Student: The target is an Asp/Glu racemase from Cohaesibacter. Its sequence is: MSFSFLHSANSNIALFSKALEGAGVEPQQHVVRNDLLLEVTAKGQIDAPLSEAISAAITTTAKDVDLVLLTCSSLSPVADTLKADGVPVERTDGLLARAVLGDALAKGEGSKLVILVAAPTTTGLTRSLFERCRAEMGADRVPLEVELLPNVWDIFLSGDVEGYKSALTKALDRFLATSDASHIALGQASMGPALDGCSDPKAAAVWTVAGATRDFLTASDQAL

The binder is a nanobody, and it starts as: QVQLVESGGGLVRPGGSLRLSCAASGSISNIRKMGWYRQAPGKQRELVARIASPEFIKYADSVKGRFTISRDNAKNAVYLQMNSLKPEDTAVYYCNALEFLFGPIHYWGQGTQVTVSS

Computed backbone of the complex, before any changes:
């Protein structure tokens, strides 16, 4: 199966390339559309012209591959519409949602899922995604919370990748120190690298978009 | 589980035409693509055509312009119209469905024989 990534940030090229090291799979392309992320951030919503531009980016990227993996949570509502219309696209935060909810459901009693987000524009979108996936999987008994880590997203948008990572590491360590959740997921791909700097031992069990994407891509022929 | 049932194979002269059909049943809600693969004796199974929707189709180079794939989502069926058939098209043709739930998972039909012979 051939696939390509559609990113909203150049930093995601290295992020997903690192996640796929030694996996035996490679994308045909990494397509980056930072302009689309900046526009959704400036508008605070996806209006009709922006929806058309995102749709065109997805469909163009999908022409030469079996699957496009959209790595930006903020753009992903357009992917949901296109997927329903038969476009071969998957949102990578959806891969995460199915993976972590499946594990939480299998754990049974005492499971509790918290999803952390960095971008204010994604809190509602992430909740909707995870609640929909929870219902579809019959996992409604799994308590689910979405929490925004404030004051970090502007650092990401400025292109200061190391500053974003450092600020997130501090916020994650503070969250991990007091959390009683059985499952903790980072709702945005950009958040994953911050775990490298965390001192809390619970950081090793945190679920990431890039990790779930690797697991999806490597799980293929094993089920047959 | 997904079950795939092929039909429409047979014997045809070079330059002739055949239409293959495949119907999917079972747990089909997560099937994103359907298609056809073929395997000649002593050769590896190869992609012939795959479809997600009318705008997202892939053909093997050897069949472009001669074969047409289509999909009927209401019937959960995929079709392969094979025109201008050549002896090198002789193979067992397998229906394939591709699921995207926890991974890209392939389901296979039992196959239908296509023989192109003088």
């Amino acid at each position: 199966m051939s696939f390509s990534f559609l990113h909203s940030a150049n930093s995601n090229i290295a992020l997903f390339s690192k996640a796929l090291e030694g996996a035996g799979v490679e994308p045909q392309q990494h397509v980056v559309r930072n302009d689309l992320l900046l526009e959704v951030t400036a508008k605070g919503q996806i209006d009709a012209p922006l929806s058309e531009a995102i749709s065109a980016a997805i469909t163009t990227t999908a022409k030469d591959v079996d699957l496009v993996l959209l790595t930006c949570s903020s753009l992903s509502p357009v992917a949901d519409t296109l997927k329903a219309d038969g476009v071969p696209v998957e949102r990578t935060d959806g891969l995460l949602a199915r993976a972590v909810l499946g594990d939480a459901l299998a754990k049974g009693e005492g499971s509790k899922l918290v999803i952390l987000v960095a971008a204010p524009t994604t809190t509602g979108l992430t909740r909707s995604l995870f609640e929909r996936c929870r219902a579809e999987m019959g996992a409604d008994r799994v308590p689910l919370e979405v929490e925004l880590l404030p004051n970090v997203w502007d650092i990401f948008l400025s292109g200061d990748v190391e500053g974003y990572k450092s600020a997130l590491t501090k916020a994650l360590d503070r969250f991990l120190a007091t959390s009683d959740a059985s499952h903790i997921a980072l709702g945005q791909a950009s958040m994953g690298p911050a775990l490298d700097g965390c001192s809390d031992p619970k950081a090793a069990a945190v679920w990431t978009v890039a990790g779930a994407t690797r697991d999806f891509l490597t799980a293929s022929d094993q089920a047959l | 589980q997904v079950q795939l049932v092929e039909s429409g194979g047979g014997l045809v002269r070079p330059g002739g035409s055949l239409r293959l059909s495949c119907a999917a049943s079972g747990s089909i809600s997560n099937i994103r693509k359907m298609g056809w693969y073929r395997q000649a004796p002593g050769k590896q199974r190869e992609l012939v055509a795959r479809i997600a929707s009318p705008e997202f189709i892939k053909y093997a180079d050897s069949v472009k312009g001669r074969f047409t794939i289509s999909r009927d989502n209401a019937k959960n069926a995929v079709y392969l119209q094979m025109n201008s058939l050549k002896p090198e098209d002789t193979a067992v043709y397998y229906c394939n469905a591709l699921e995207f739930l926890f991974g890209p998972i392939h389901y296979w039909g039992q196959g239908t024989q296509v023989t192109v012979s003088s």

Where on the target does it sit?

Tutor: Across helices, strands and loops that include the target's Asp66, the stretch from Lys83 to Glu90, Arg98, Met137 and Phe216. Numbering is sequential along each chain, with no antibody scheme. Nothing here is measured in a lab: the structures and outcomes are all computed predictions.

Student: Could Leu98Tyr cost the binder some of its grip on the target?

Tutor: Yes, the predicted grip loosens greatly. The binder's Leu98, in CDR3, has no steady contact with the target, and the mutant cannot be placed reliably, so contacts don't explain the loss. Perhaps the larger ring disturbs the loop's shape. We keep the starting design.

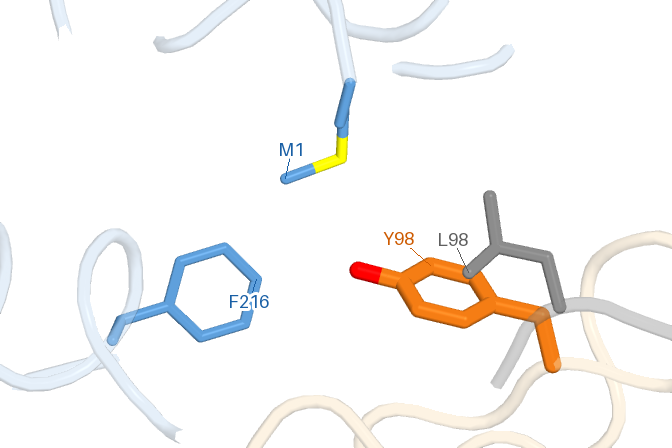
Leu98Tyr, with the old side chain in gray, the new one in orange, and the target's Met1 and Phe216 in blue. In every panel, a dashed line is a polar contact in that particular model; the text counts only contacts that most of the models share.

Student: Does binding get worse or better with Phe56Asp + Gly103Tyr?

Tutor: Much worse, the prediction says. The binder's Phe56, in CDR2, rests against the target's Thr59, Ala62, Val87 and Pro88, while Gly103, in CDR3, just grazes the target's Phe216. The mutant has no dependable binding position, and this pair alone can't tell us which mutation is responsible.

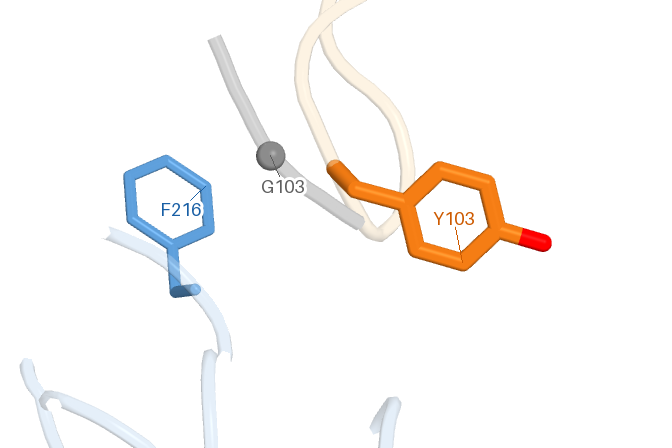
Gly103Tyr near the target's Phe216, with the mutant laid onto the earlier design's pose.

Student: Give me a call on Phe56Asp alone: keep, cut, or indifferent?

Tutor: Cut; predicted binding worsens sharply, again with no convincing complex. So this mutation is damaging by itself. Phenylalanine covers a largely nonpolar patch, and a short, charged aspartate probably both leaves it uncovered and is costly to pull out of water. The starting design stands.

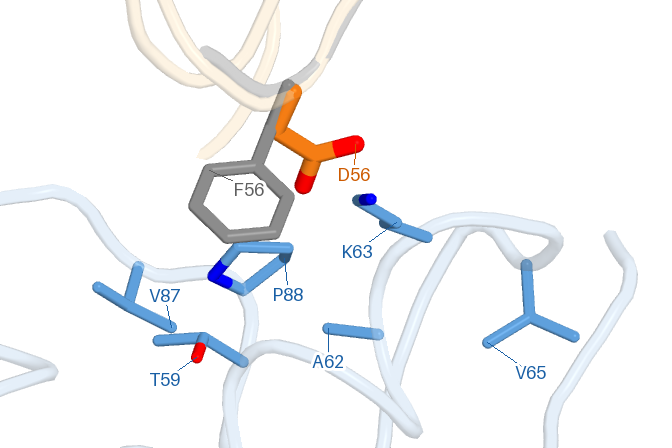
Phe56Asp laid onto the earlier design's pose, with the target's Thr59, Ala62, Val87 and Pro88.

Student: Is Leu101Phe + Phe102Leu + Gly103Ala bad news for binding?

Tutor: No, good news: predicted binding rises a great deal. In CDR3, Leu101 makes a backbone hydrogen bond to the target's Arg98. Phe101 keeps that bond and also lies against the target's Arg98 and Met137. Position 102 gives up Met137 but stays against Arg98, and Ala103 brushes the target's Ala219 as well as Phe216. In effect the aromatic ring moves back one place, though we can't yet divide the credit. This becomes the best design so far.

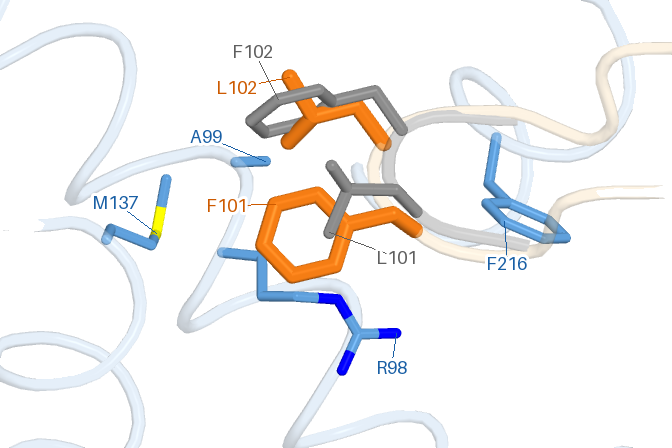
Leu101Phe and Phe102Leu, with the target's Arg98, Ala99, Met137 and Phe216.

Student: Could Phe101Leu, undoing one of those three, loosen the grip?

Tutor: Yes, the modelled grip loosens greatly, and the binder has no trustworthy placement. This isolates Phe101: with Leu102 and Ala103 beside it, the ring matters. Its broad face probably covers the target's Arg98 and Met137 better than a branched leucine can. Phe101 stays.

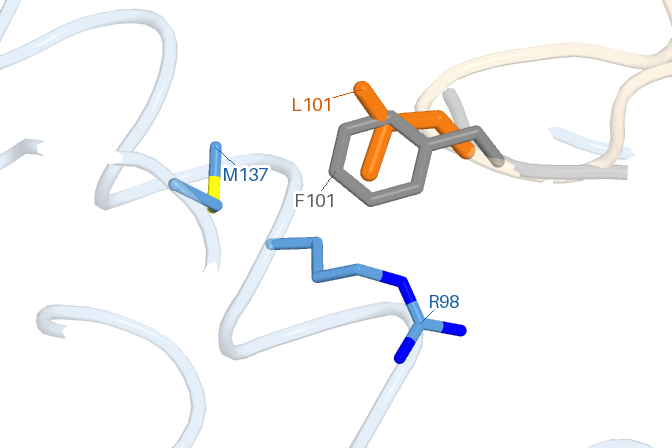
Phe101Leu, with the target's Arg98 and Met137.

Student: Can you tell me whether binding gets worse or better with Arg50Lys?

Tutor: Better, by the prediction. At this CDR2 position, both arginine and lysine form a salt bridge with the target's Asp66, so the contacts don't explain the gain. The slimmer lysine may simply fit more easily. Lys50 joins the best design so far.

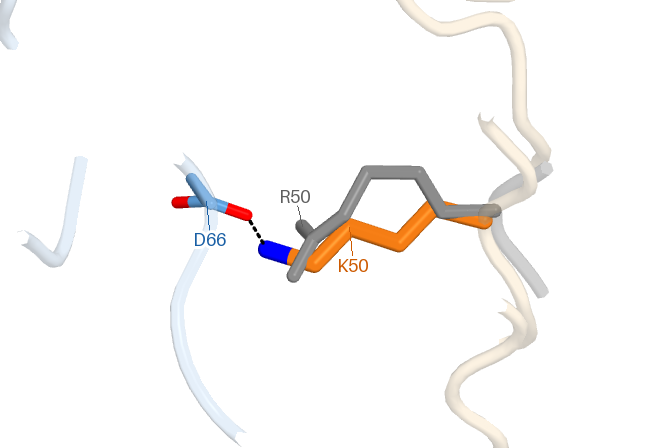
Arg50Lys, with the target's Asp66.

Student: What's your call on Phe56Thr + Leu102Asn + Ala103Pro: keep, cut, or indifferent?

Tutor: Cut; computed binding is far worse. Beforehand, the binder's Phe56 covers its patch, now including the target's Lys63, Leu102 leans on the target's Arg98, and Ala103 skims the target's Phe216 and Ala219. Afterwards, no reliable complex emerges. Threonine removes the ring, asparagine makes a nonpolar contact polar, and proline restricts the backbone. Any of these could contribute.

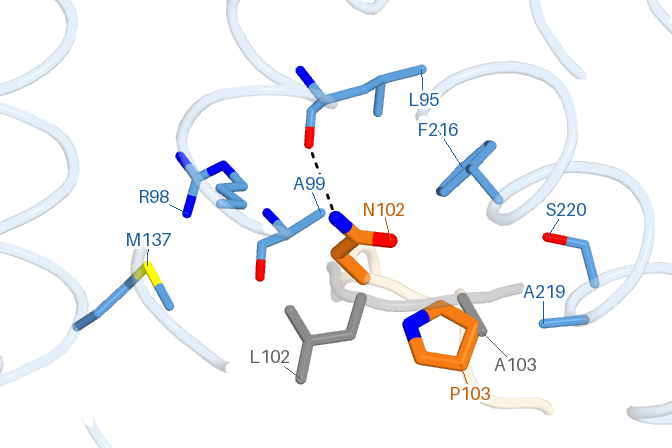
Leu102Asn and Ala103Pro, with target residues including Arg98, Met137, Phe216 and Ala219.

Student: Frankly, is Arg32Ser bad news for binding?

Tutor: No, it's neutral news: predicted binding is about the same. That is surprising, because Arg32, in CDR1, forms a salt bridge with the target's Glu90, hydrogen bonds to the backbone of its Val87 and Val89, and lies against its Lys83. Serine only grazes the target's Pro88. Two things may offset the loss: a positive charge no longer sits beside Lys83, and the binder's Phe100 gains contact with Glu90. With no advantage to serine, Arg32 stays.

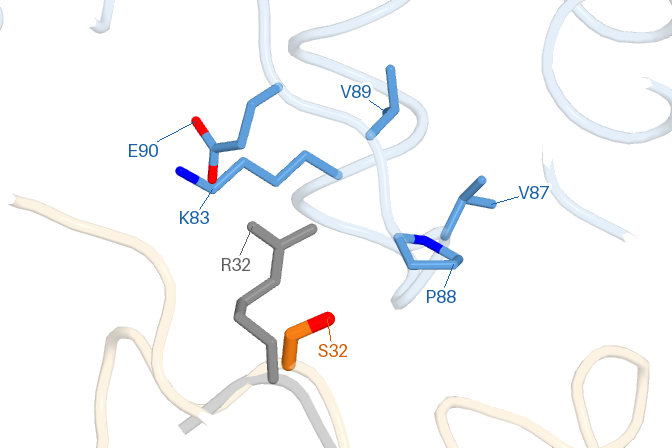
Arg32Ser, with the target's Lys83, Val87, Pro88, Val89 and Glu90.

Student: Could Ile28Thr cost the binder some grip?

Tutor: No, the predicted grip stays about as before. Neither side chain at this CDR1 position makes steady contact with the target, which may be why the added polarity matters little. The binder's Phe56 loses touch with the target's Lys63, at no evident cost. The mutation isn't carried forward.

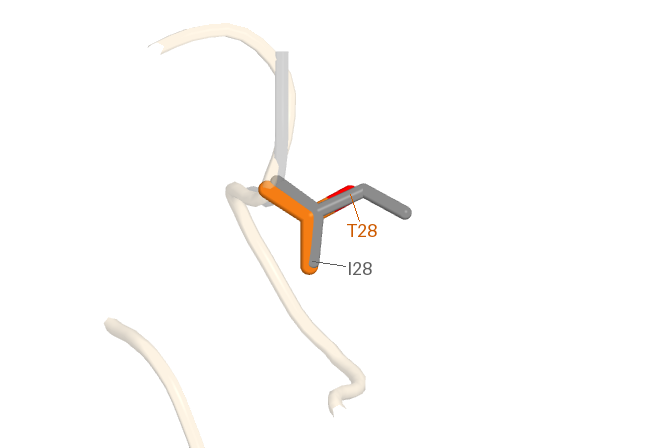
Ile28Thr, with no target residue close enough to be drawn.

Student: Is binding worse or better with Phe100Val + Phe101Val?

Tutor: It is expected to be far worse. In CDR3, Phe100 nestles against the target's Met1, Leu67 and Phe216, and Phe101 against its Arg98 and Met137. With two valines, the binder can't be positioned with confidence. Valine is nonpolar too, so reach and shape probably matter, although the pair doesn't isolate position 100. Both rings stay.

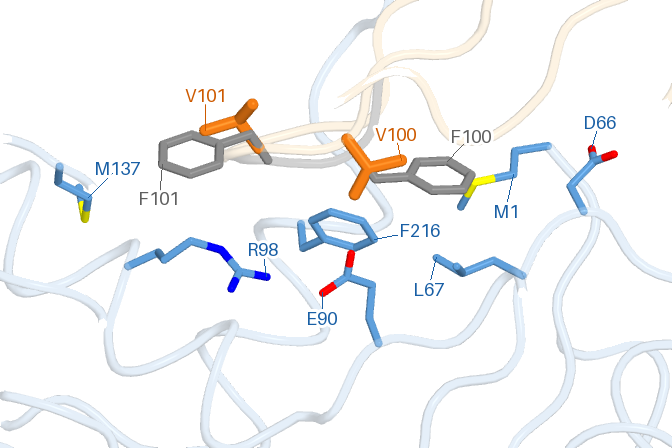
Phe100Val and Phe101Val, with target residues including Met1, Leu67, Arg98, Met137 and Phe216.

Student: Keep, cut, or indifferent on Arg32Phe?

Tutor: Cut; predicted binding falls steeply, leaving no credible arrangement. A phenyl ring can't reproduce arginine's bonds to the target's Glu90 and nearby backbone. But serine loses those too and is tolerated, so the likelier problem is a rigid, bulky, nonpolar group in a polar spot.

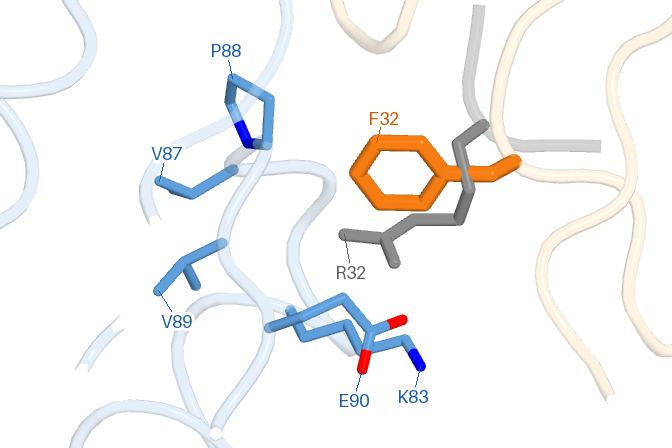
Arg32Phe, with the target's Lys83, Val87, Pro88, Val89 and Glu90.

Student: Does Ala52Gly + Ala103Gly + His106Glu spell bad news?

Tutor: Yes, modelled binding suffers badly. Ala52, in CDR2, sits against the target's Pro88. In CDR3, Ala103 lightly meets the target's Phe216 and Ala219, and His106 its Asp221 and Leu224. The mutant's placement is too uncertain to read new contacts. The glycines may slacken the loops, and glutamate may repel Asp221, but the effects can't be separated. None is kept.

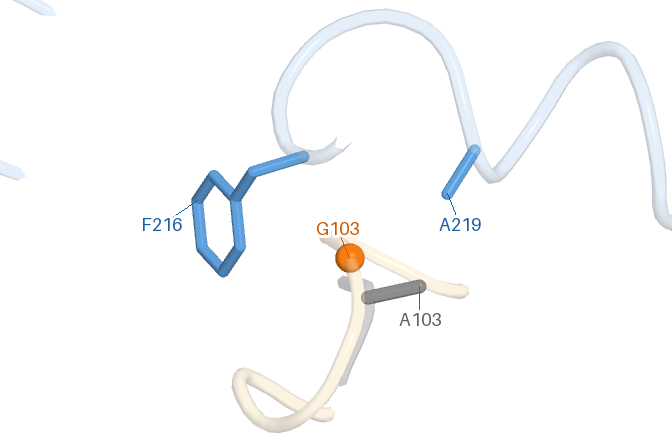
Ala103Gly, with the target's Phe216 and Ala219.

Student: Could Lys33Leu + Glu55Pro weaken the binder's grip?

Tutor: No, the predicted grip tightens. Lys33, in CDR1, has a salt bridge to the target's Asp66, a hydrogen bond to that residue's backbone, and contact with the target's Pro88. Leu33 simply rests against Asp66. In CDR2, Glu55 has a backbone hydrogen bond to the target's Lys63, whereas Pro55 has no steady contact, and Phe56 loses Lys63 too. In return, the binder's Ser53 settles against the target's Gly86 and hydrogen bonds to its backbone.

Proline may hold CDR2 in a useful shape, and the binder's Lys50 may be enough to pair with Asp66, but neither mutation is isolated. Both enter the best design so far.

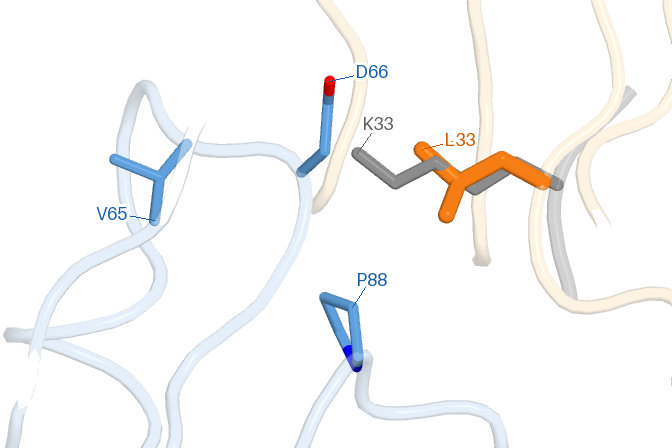
Lys33Leu, with the target's Val65, Asp66 and Pro88.

Student: Does binding get worse or better with Arg32Gln?

Tutor: Worse, as modelled. Glutamine keeps the hydrogen bond to the target's Val87 backbone and touches its Pro88, but loses the Val89 bond and the Glu90 salt bridge, while the binder's Phe100 gains contact with Glu90. Lost bonds alone don't explain this, given serine's result. Side-chain size may matter, or the arginine may count for more now that Leu33 and Pro55 are present. Arg32 stays.

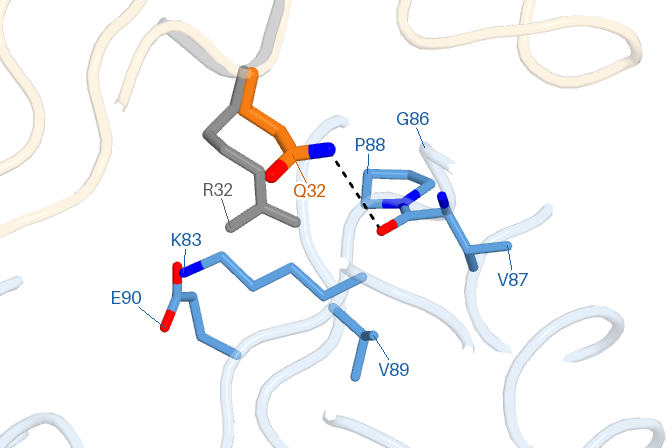
Arg32Gln, with the target's Lys83, Gly86, Val87, Pro88, Val89 and Glu90.

Student: Give me a call on Phe100Tyr + Phe101Tyr + Pro104Lys: keep, cut, or indifferent?

Tutor: Cut; predicted binding worsens greatly, despite new contacts along CDR3. Tyr100 keeps the target's Leu67 and Phe216 but trades Met1 and Asp66 for Glu90. Tyr101 still lies against the target's Arg98 and hydrogen bonds to Glu136, but loses Met137 and its backbone bond to Arg98. Lys104 retains proline's contacts with the target's Met1 and Phe216, adding a salt bridge to Asp221 and hydrogen bonds to the backbone of Leu217, Ala219 and Gln222.

Elsewhere, the binder's Leu102 and His106 gain the target's Met137 and Asp221 respectively, while Arg32 loses its bond to the target's Val87. The new polar bonds may not repay the cost of shedding water, though no single mutation can be blamed.

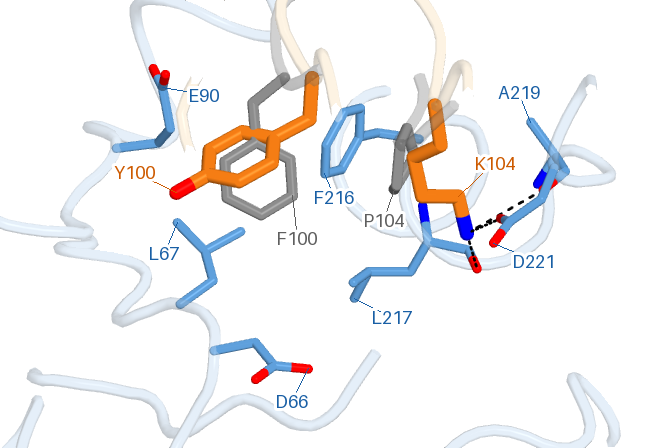
Pro104Lys and Phe100Tyr, with target residues including Leu67, Glu90, Phe216 and Asp221.

Student: Which design comes out best overall?

Tutor: The one carrying Lys33Leu + Arg50Lys + Glu55Pro + Leu101Phe + Phe102Leu + Gly103Ala. It is predicted to bind far better than the start, with a confidently modelled interface. Its sequence is: QVQLVESGGGLVRPGGSLRLSCAASGSISNIRLMGWYRQAPGKQRELVAKIASPPFIKYADSVKGRFTISRDNAKNAVYLQMNSLKPEDTAVYYCNALEFFLAPIHYWGQGTQVTVSS

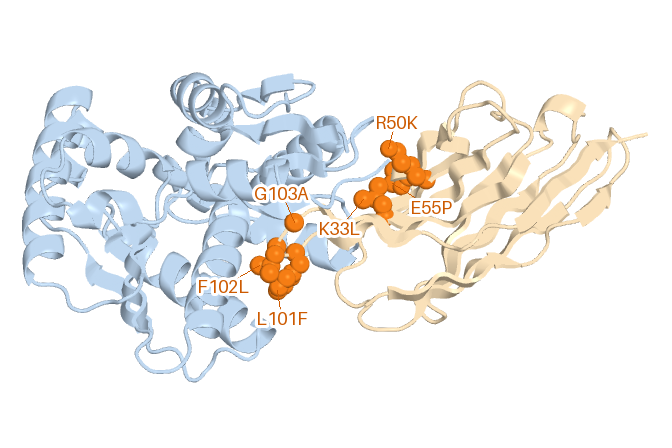
The whole final complex, with the target in pale blue, the binder in pale orange, and side chains that differ from the start as orange spheres.

Student: So what does this target want from a binder?

Tutor: The predictions favor phenylalanine at binder position 56, over the target's Thr59, Ala62, Val87 and Pro88, and at 101, against its Arg98 and Met137. Single mutations support both. The binder's Phe100, Leu102 and Pro104 extend the nonpolar contact across the target's Met1, Leu67, Arg98 and Phe216, though they are only changed in combinations.

Among polar contacts, the predictions favor lysine at binder position 50, paired with the target's Asp66. Leu33 and Pro55 are favored together, and come with a bond from the binder's Ser53 to the target's Gly86. Arginine suits position 32, facing the target's Glu90; serine is tolerated there in an earlier design, while glutamine and especially phenylalanine are disfavored.

They argue against shrinking the contact rings, putting aspartate on the nonpolar patch, or making CDR3 more polar just to collect hydrogen bonds and salt bridges.